Engineer: The target is a bacterial DinB-like domain-containing protein: MDARIQLLLQVFDQAYTAPSWHGTPLRGAIRGVSARQALWRPGKNRHSIWDLVLHTAYWKCIVRRRLLRDPGISFPRAGANWPQLPMVKNEAAWRRDRALLENEHRLLRGAIARLDPRELRRRAWRSRWPVDTQVYGIASHDLYHAGQIQLLKRLMRR

The starting design is a 63-residue minibinder: SKEEEIAAITSKIERLLKNSGLDKAEKRKIKRQARAAAGAGDLEALRKLLDIGEENSDEIFSD

A model of the two together, with the target as the first chain:
């Protein structure tokens, strides 16, 4: 495997679940959060942990669609960018949406592993950014929101 | 109001398209569809077009 692809996969995994030196990754931040906690909002018109889980899953799906150049790939929840929460907001629904994030991460990892290294600096389909920027950008996105989730967990305890 | 909502959604679609990676022909098509939907008062069509704009915007990481 090309060393650039290996590095991108390492960065991608460390942002989500793999051991790293830069703090709690996204999956770690979500671990132990109940549906009730996931619905908590720090104020009106502010996003909850559940919103952030669907938002991050959504963008992993969209980046995968761009990398594979496949317009048939779509996210299975309504609403772009900030998908709608389910009508029934119980623990089972929360588990399903966490599983959705896990599945989108796994599928995107597969797409990254199969990238042609010659494409890394070329613009990604339907983006103004290069392919490699899409990949390390989505990893940075995980850490960005992992930080928000950790802060939300602290704010809940007041 | 419905008119205020139509105007707000239409304006947001145009902003998202300005900052998107879509090609010029596709942007023109979406702009035409948004104008037609706004003229018809078709909020459902406008919201579908808004989703396309959101999906293709380079502003994807803002709250």

How does it sit?

Analyst: The binder's Asn19 hydrogen-bonds through its backbone to target Arg128, while its Leu22 and Glu26 meet target Arg126. From the third helix, Asp51 and Glu54 lie against target Ala80, and Glu55 pairs with target Arg65. In the tail, Asp58 meets target Arg128 and Trp129, while Ile60 and Phe61 rest on target Trp59 and His141 respectively. All structures and binding changes here are computed by a model, not measured.

Engineer: What do Leu22→Ile and Glu59→Leu do to the binder?

Analyst: Predicted affinity is higher, and this becomes the working design. Ile22, in a loop, leans on target Arg126 as leucine did, and tail position 59 has no lasting contact either way. Elsewhere, binder Asp58 switches its salt bridge from target Arg128 to Arg66, and binder Asn56 gains a hydrogen bond to target Arg126. That rearrangement may help, but neither replacement can be credited alone.

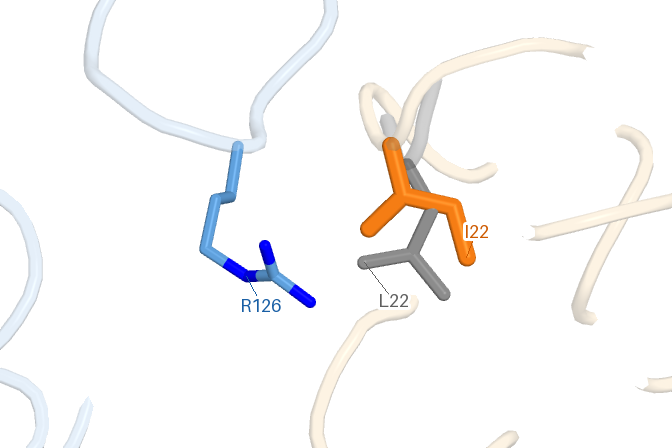
Leu22→Ile beside target Arg126, with the old side chain gray, the new one orange and target residues blue. Only one of the repeated predictions is pictured each time, with dashes for its possible hydrogen bonds; a bond that most other predictions lack is treated as absent in the text.

Engineer: And adding Glu54→Tyr with Ser62→Asp?

Analyst: The pair is predicted to be advantageous, so both are kept. Tyr54 preserves glutamate's contacts with target Ala80 and Asn81 and also reaches target Trp59, a plausible partner for an aromatic ring. In the tail, Ser62 only grazed the target and Asp62 finds no regular partner. Tyrosine offers the clearer explanation, though it is not isolated.

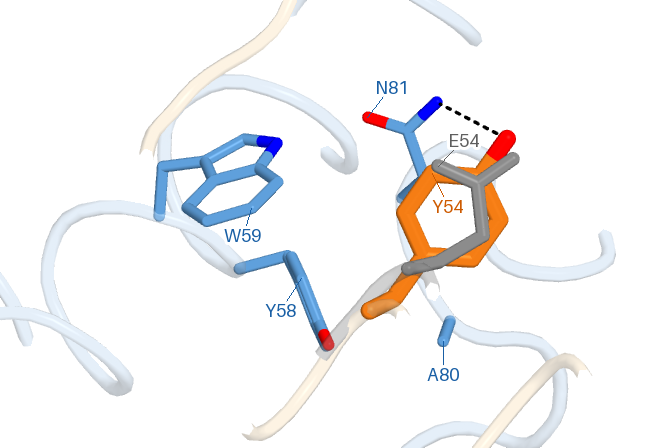
Glu54→Tyr with target Tyr58, Trp59, Ala80 and Asn81.

Engineer: What about Asp58→Asn and Asp63→Thr?

Analyst: Predicted affinity is much lower, and the binder cannot be placed reliably. Asp63 only brushed the target, but Asp58 paired with target Arg66, hydrogen-bonded to Ser127 and the Arg128 backbone, and lay against Trp129. Asparagine has a similar shape without the charge, so the missing salt bridge is a likely cause.

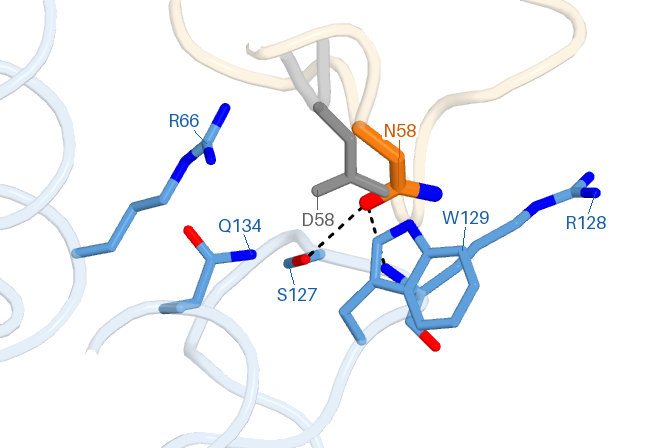
Asp58→Asn among target Arg66, Ser127, Arg128, Trp129 and Gln134.

Engineer: How do Glu55→Lys and Asn56→Asp fare in the third helix?

Analyst: They are predicted to be very damaging. Lys55 gives up glutamate's salt bridge to target Arg65 and backbone bond to Arg66, instead resting against Arg65 with a backbone hydrogen bond. Asp56 trades a hydrogen bond to target Arg126 for salt bridges with Arg65 and Arg126. Those look attractive, and this design alone cannot show which replacement is costly.

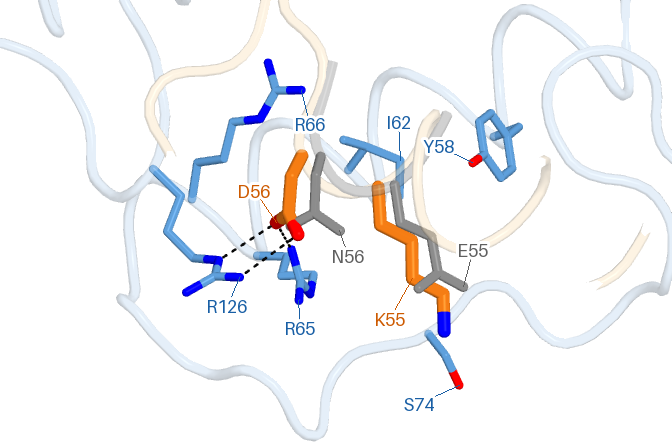
Glu55→Lys and Asn56→Asp with target Tyr58, Ile62, Arg65, Arg66, Ser74 and Arg126.

Engineer: Suppose we take Asp51→Glu and Leu59→Glu.

Analyst: Predicted affinity is lower. Position 51 touches target Ala80 either way. Leu59, which in the working design now lies against target Trp59 and His141, gives way to a glutamate that only skims Trp59. A charged group probably suits those rings less well, and new contacts further along the tail do not make up the difference.

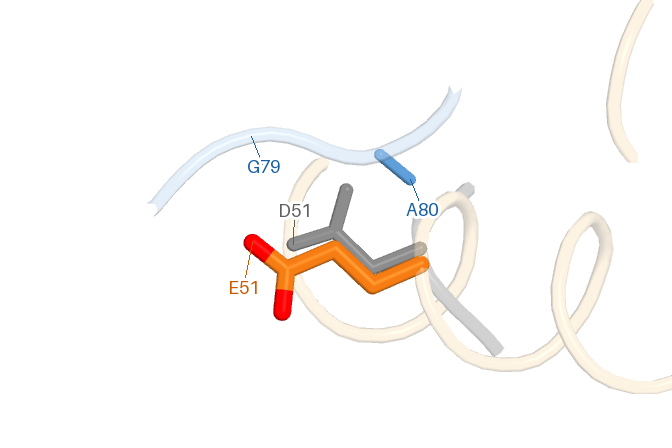
Asp51→Glu near target Gly79 and Ala80.

Engineer: What happens with Ser20→Asp and Asp62→Glu?

Analyst: Predicted affinity falls sharply, with no dependable bound arrangement. Ser20, in the loop after the first helix, had only glancing contact with target Arg126 and Arg128, and Asp62 had no consistent partner. The contacts do not explain the loss.

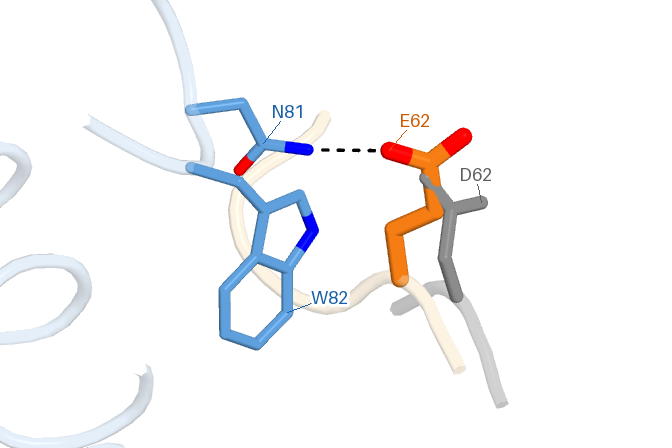
Asp62→Glu near target Asn81 and Trp82.

Engineer: And Glu26→Asp with Asn56→Met?

Analyst: This is also predicted to be very damaging, and the docking becomes uncertain. Both original residues held target Arg126: Glu26 by a salt bridge from the second helix, Asn56 by a hydrogen bond. Aspartate may be too short, and methionine lacks asparagine's amide, so that arginine could be losing support from both sides.

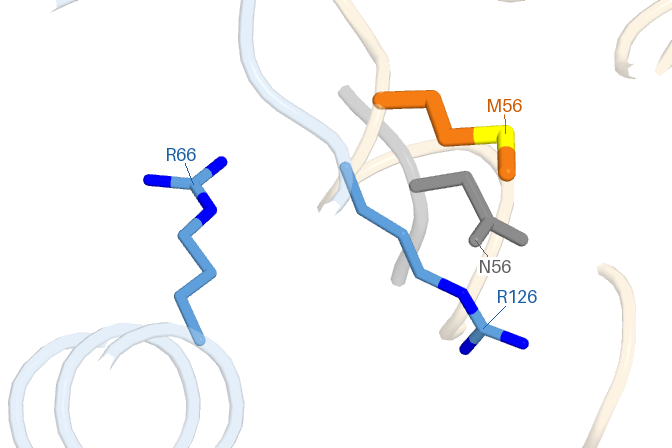
Asn56→Met with target Arg66 and Arg126.

Engineer: What if Glu55→Lys comes with Phe61→Tyr?

Analyst: Predicted affinity is higher, and both join the working design. Lys55 again replaces the salt bridge to target Arg65 with packing and a backbone bond. Phe61 rested on target His141 and Tyr144, whereas Tyr61 has no persistent contact. These contacts do not account for the gain, but lysine is evidently acceptable here, which casts suspicion on Asp56 in the earlier pairing.

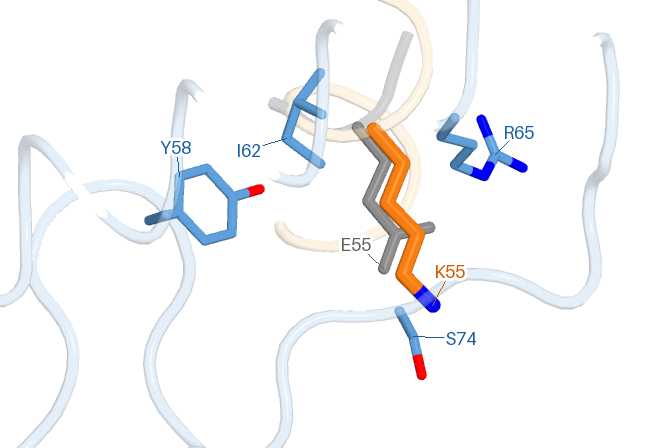
Glu55→Lys with target Tyr58, Ile62, Arg65 and Ser74.

Engineer: From there, what about Ser11→Ala and Asn56→Asp?

Analyst: Predicted affinity is much lower. Position 11, in the first helix, stays clear of the target. Asp56 again swaps its hydrogen bond for salt bridges to target Arg65 and Arg126. In the tail, Ile60 displaces Leu59 from target Trp59 and His141, so the new pairing may disturb how the tail settles.

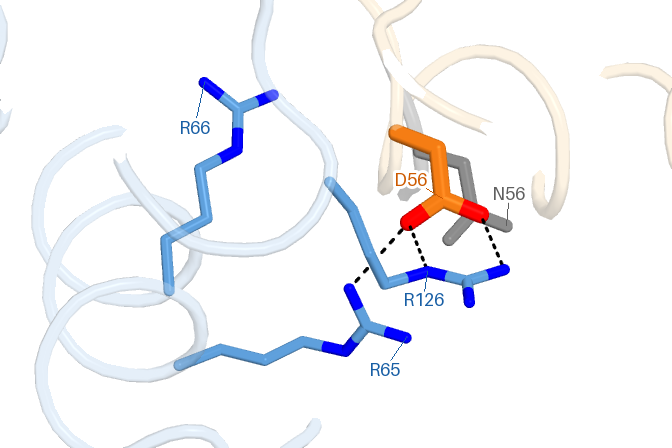
Asn56→Asp with target Arg65, Arg66 and Arg126.

Engineer: And Thr10→Val with Asn56→Asp?

Analyst: Another large drop in predicted affinity. Position 10 makes no sustained contact before or after, and Asp56 forms the same salt bridges. The tail contacts hold this time, so their rearrangement cannot be the general explanation. Asp56 is the common factor.

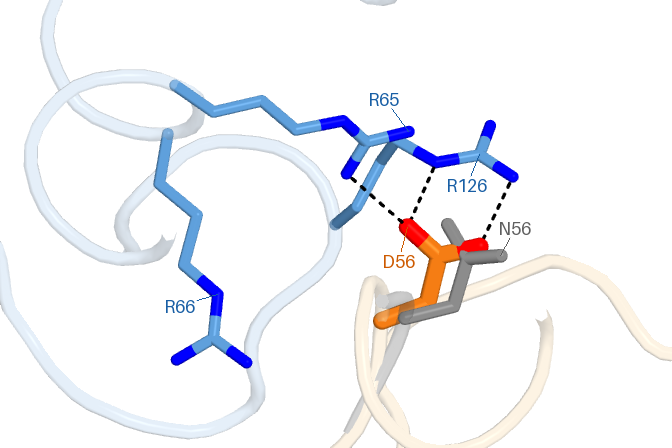
Asn56→Asp beside target Arg65, Arg66 and Arg126.

Engineer: How about Ser20→Gln and Asp58→Asn?

Analyst: They are predicted to be severely damaging, leaving the binder's placement unclear. Ser20 was marginal to the interface, whereas Asp58 paired with target Arg66 and hydrogen-bonded to Ser127, Gln134 and the Arg128 backbone. That network probably needs a carboxylate, although Gln20 may contribute to the loss.

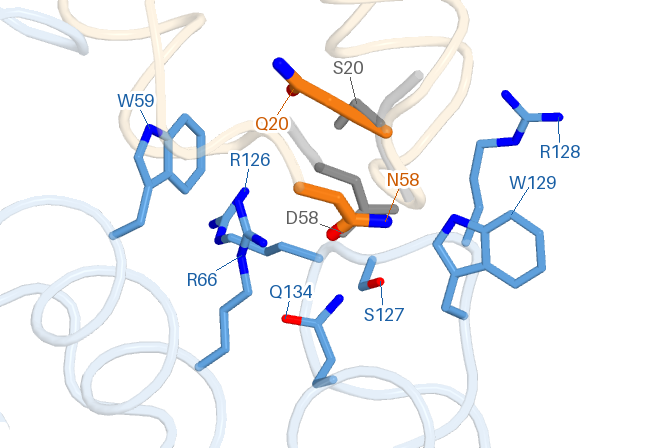
Asp58→Asn and Ser20→Gln, laid onto the earlier design's pose, with target Trp59, Arg66, Arg126, Ser127, Arg128, Trp129 and Gln134.

Engineer: What do Leu16→Ala and Asn56→Asp give?

Analyst: Lower predicted affinity, though less drastically than in the other Asp56 designs. Position 16, in the first helix, does not engage the target. Asp56 makes its usual salt bridges, and binder Asp58 adds one to target Arg128. More charge pairs still bring no gain, perhaps because they fail to repay the cost of shedding water.

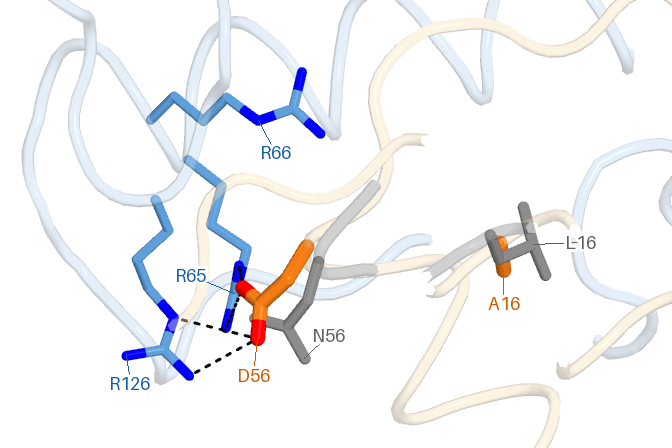
Asn56→Asp and Leu16→Ala, with target Arg65, Arg66 and Arg126.

Engineer: And Leu16→Ala with Ile60→His?

Analyst: That combination is predicted to be advantageous and becomes the working design. Neither position holds a stable target contact before or after, and binder Asn56 even loses its packing against target Arg126. An effect on the binder's own shape is possible, but the contacts leave the gain unexplained.

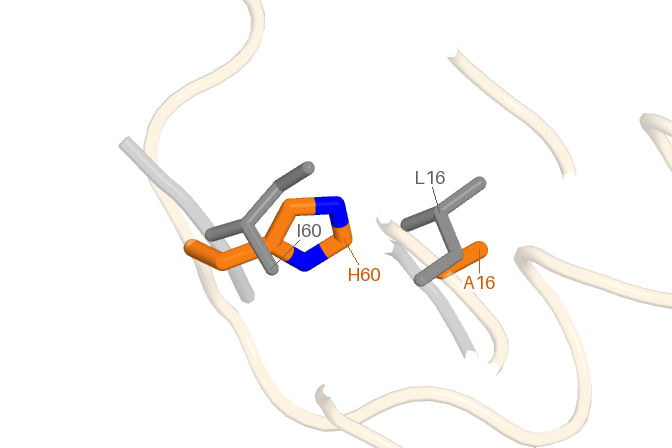
Leu16→Ala and Ile60→His, with no target residue close enough to be drawn.

Engineer: What comes of Lys18→Ala and Asp58→Asn?

Analyst: Predicted affinity is far lower, and no trustworthy complex emerges. Lys18, in the first helix, bonded to target Arg128 through its backbone, which alanine could in principle also do. Asn58 removes the charge facing target Arg66. The same collapse with different companion replacements points strongly to position 58.

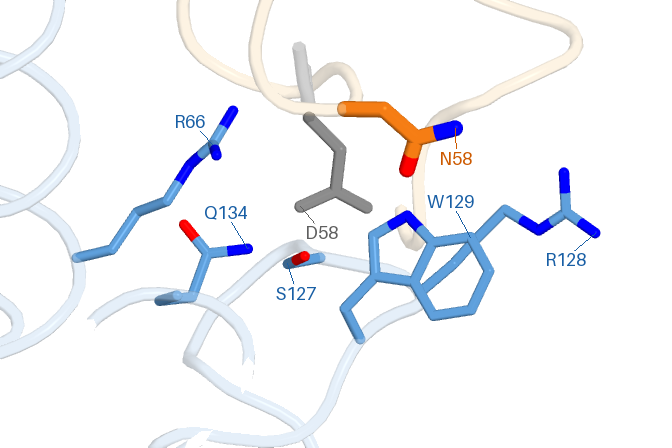
Asp58→Asn with target Arg66, Ser127, Arg128, Trp129 and Gln134.

Engineer: What about Tyr54→His and Lys55→Glu?

Analyst: The prediction is heavy damage, with the binding geometry unresolved. Tyr54 covered target Trp59, Ala80 and Asn81, and Lys55 made a backbone bond to target Arg65. The smaller, more polar histidine may fit that patch poorly. Still, earlier designs docked with glutamate at both positions, so a large ring is not essential.

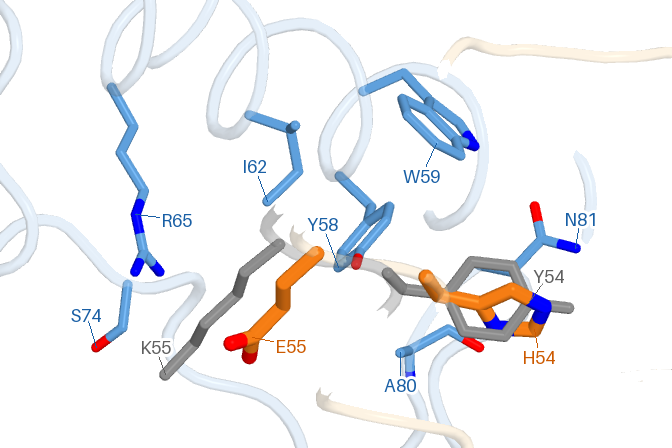
Tyr54→His and Lys55→Glu with target Tyr58, Trp59, Ile62, Arg65, Ser74, Ala80 and Asn81.

Engineer: And Ile22→Gln with Glu26→Asp?

Analyst: Predicted affinity drops steeply. Gln22 hardly reaches target Arg126, where isoleucine sat against it, and Asp26 loses the salt bridge to that arginine. Binder Lys18 also loses its backbone bond to target Arg128. This suggests Arg126 needs both nonpolar cover and an acid with enough reach.

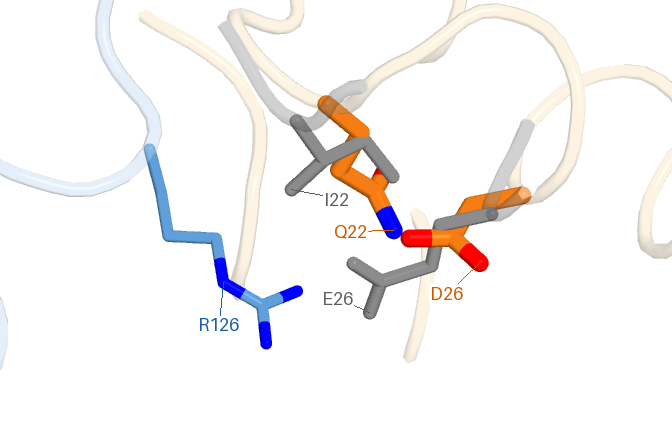
Ile22→Gln and Glu26→Asp beside target Arg126.

Engineer: How do Ile22→Leu and Lys55→Glu compare?

Analyst: Predicted affinity is lower. Leu22 still touches target Arg126, and Glu55 restores the salt bridge to target Arg65 and the backbone bond to Arg66. However, binder Glu26 loses its salt bridge to target Arg126, which may outweigh those additions. Either replacement could be responsible.

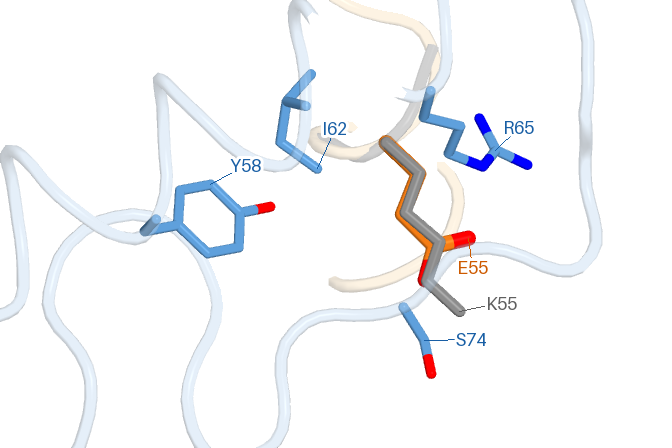
Lys55→Glu with target Tyr58, Ile62, Arg65 and Ser74.

Engineer: Which design comes out best overall?

Analyst: The working design, carrying Leu16→Ala, Leu22→Ile, Glu54→Tyr, Glu55→Lys, Glu59→Leu, Ile60→His, Phe61→Tyr and Ser62→Asp. Its predicted affinity is much higher than the starting design's, and its interface is modelled with confidence.

Its sequence is: SKEEEIAAITSKIERALKNSGIDKAEKRKIKRQARAAAGAGDLEALRKLLDIGYKNSDLHYDD

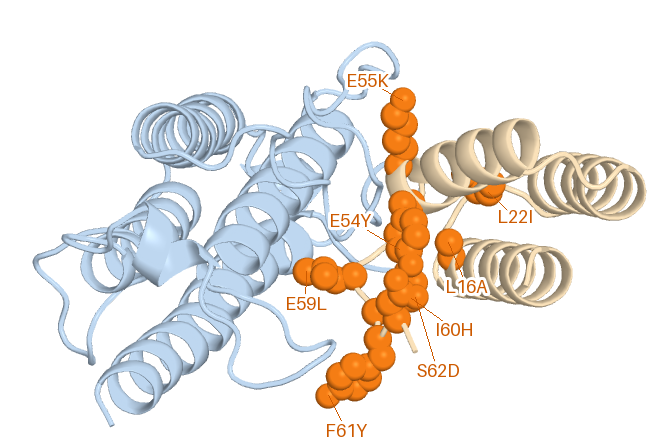
The whole final complex, with the target pale blue, the binder pale orange and side chains that differ from the start as orange spheres.

Engineer: So what does this target want from a binder?

Analyst: The predictions favor aspartate at binder position 58, paired with target Arg66 and hydrogen-bonded into the loop at Ser127 and Arg128. Around target Arg126, they favor nonpolar Ile22, the long acid Glu26 and the neutral amide of Asn56. Binder Lys18 and Asn19 add hydrogen bonds to target Arg128, and the backbone of Lys55 holds target Arg65. Target Trp59 appears to suit ring or nonpolar side chains, with binder Tyr54 extending to Ala80 and Asn81, and binder Leu59 to His141.

The predictions disfavor neutralizing Asp58, shortening Glu26, and putting aspartate or methionine at 56. Designs with glutamine at 22, histidine at 54, a return to glutamate at 55 or 59, or a larger residue at 20 also lose predicted affinity. Since every replacement comes in a pair, the repeated patterns are the firmest guide. On this arginine-rich surface, where an acid sits seems to matter more than how many salt bridges form.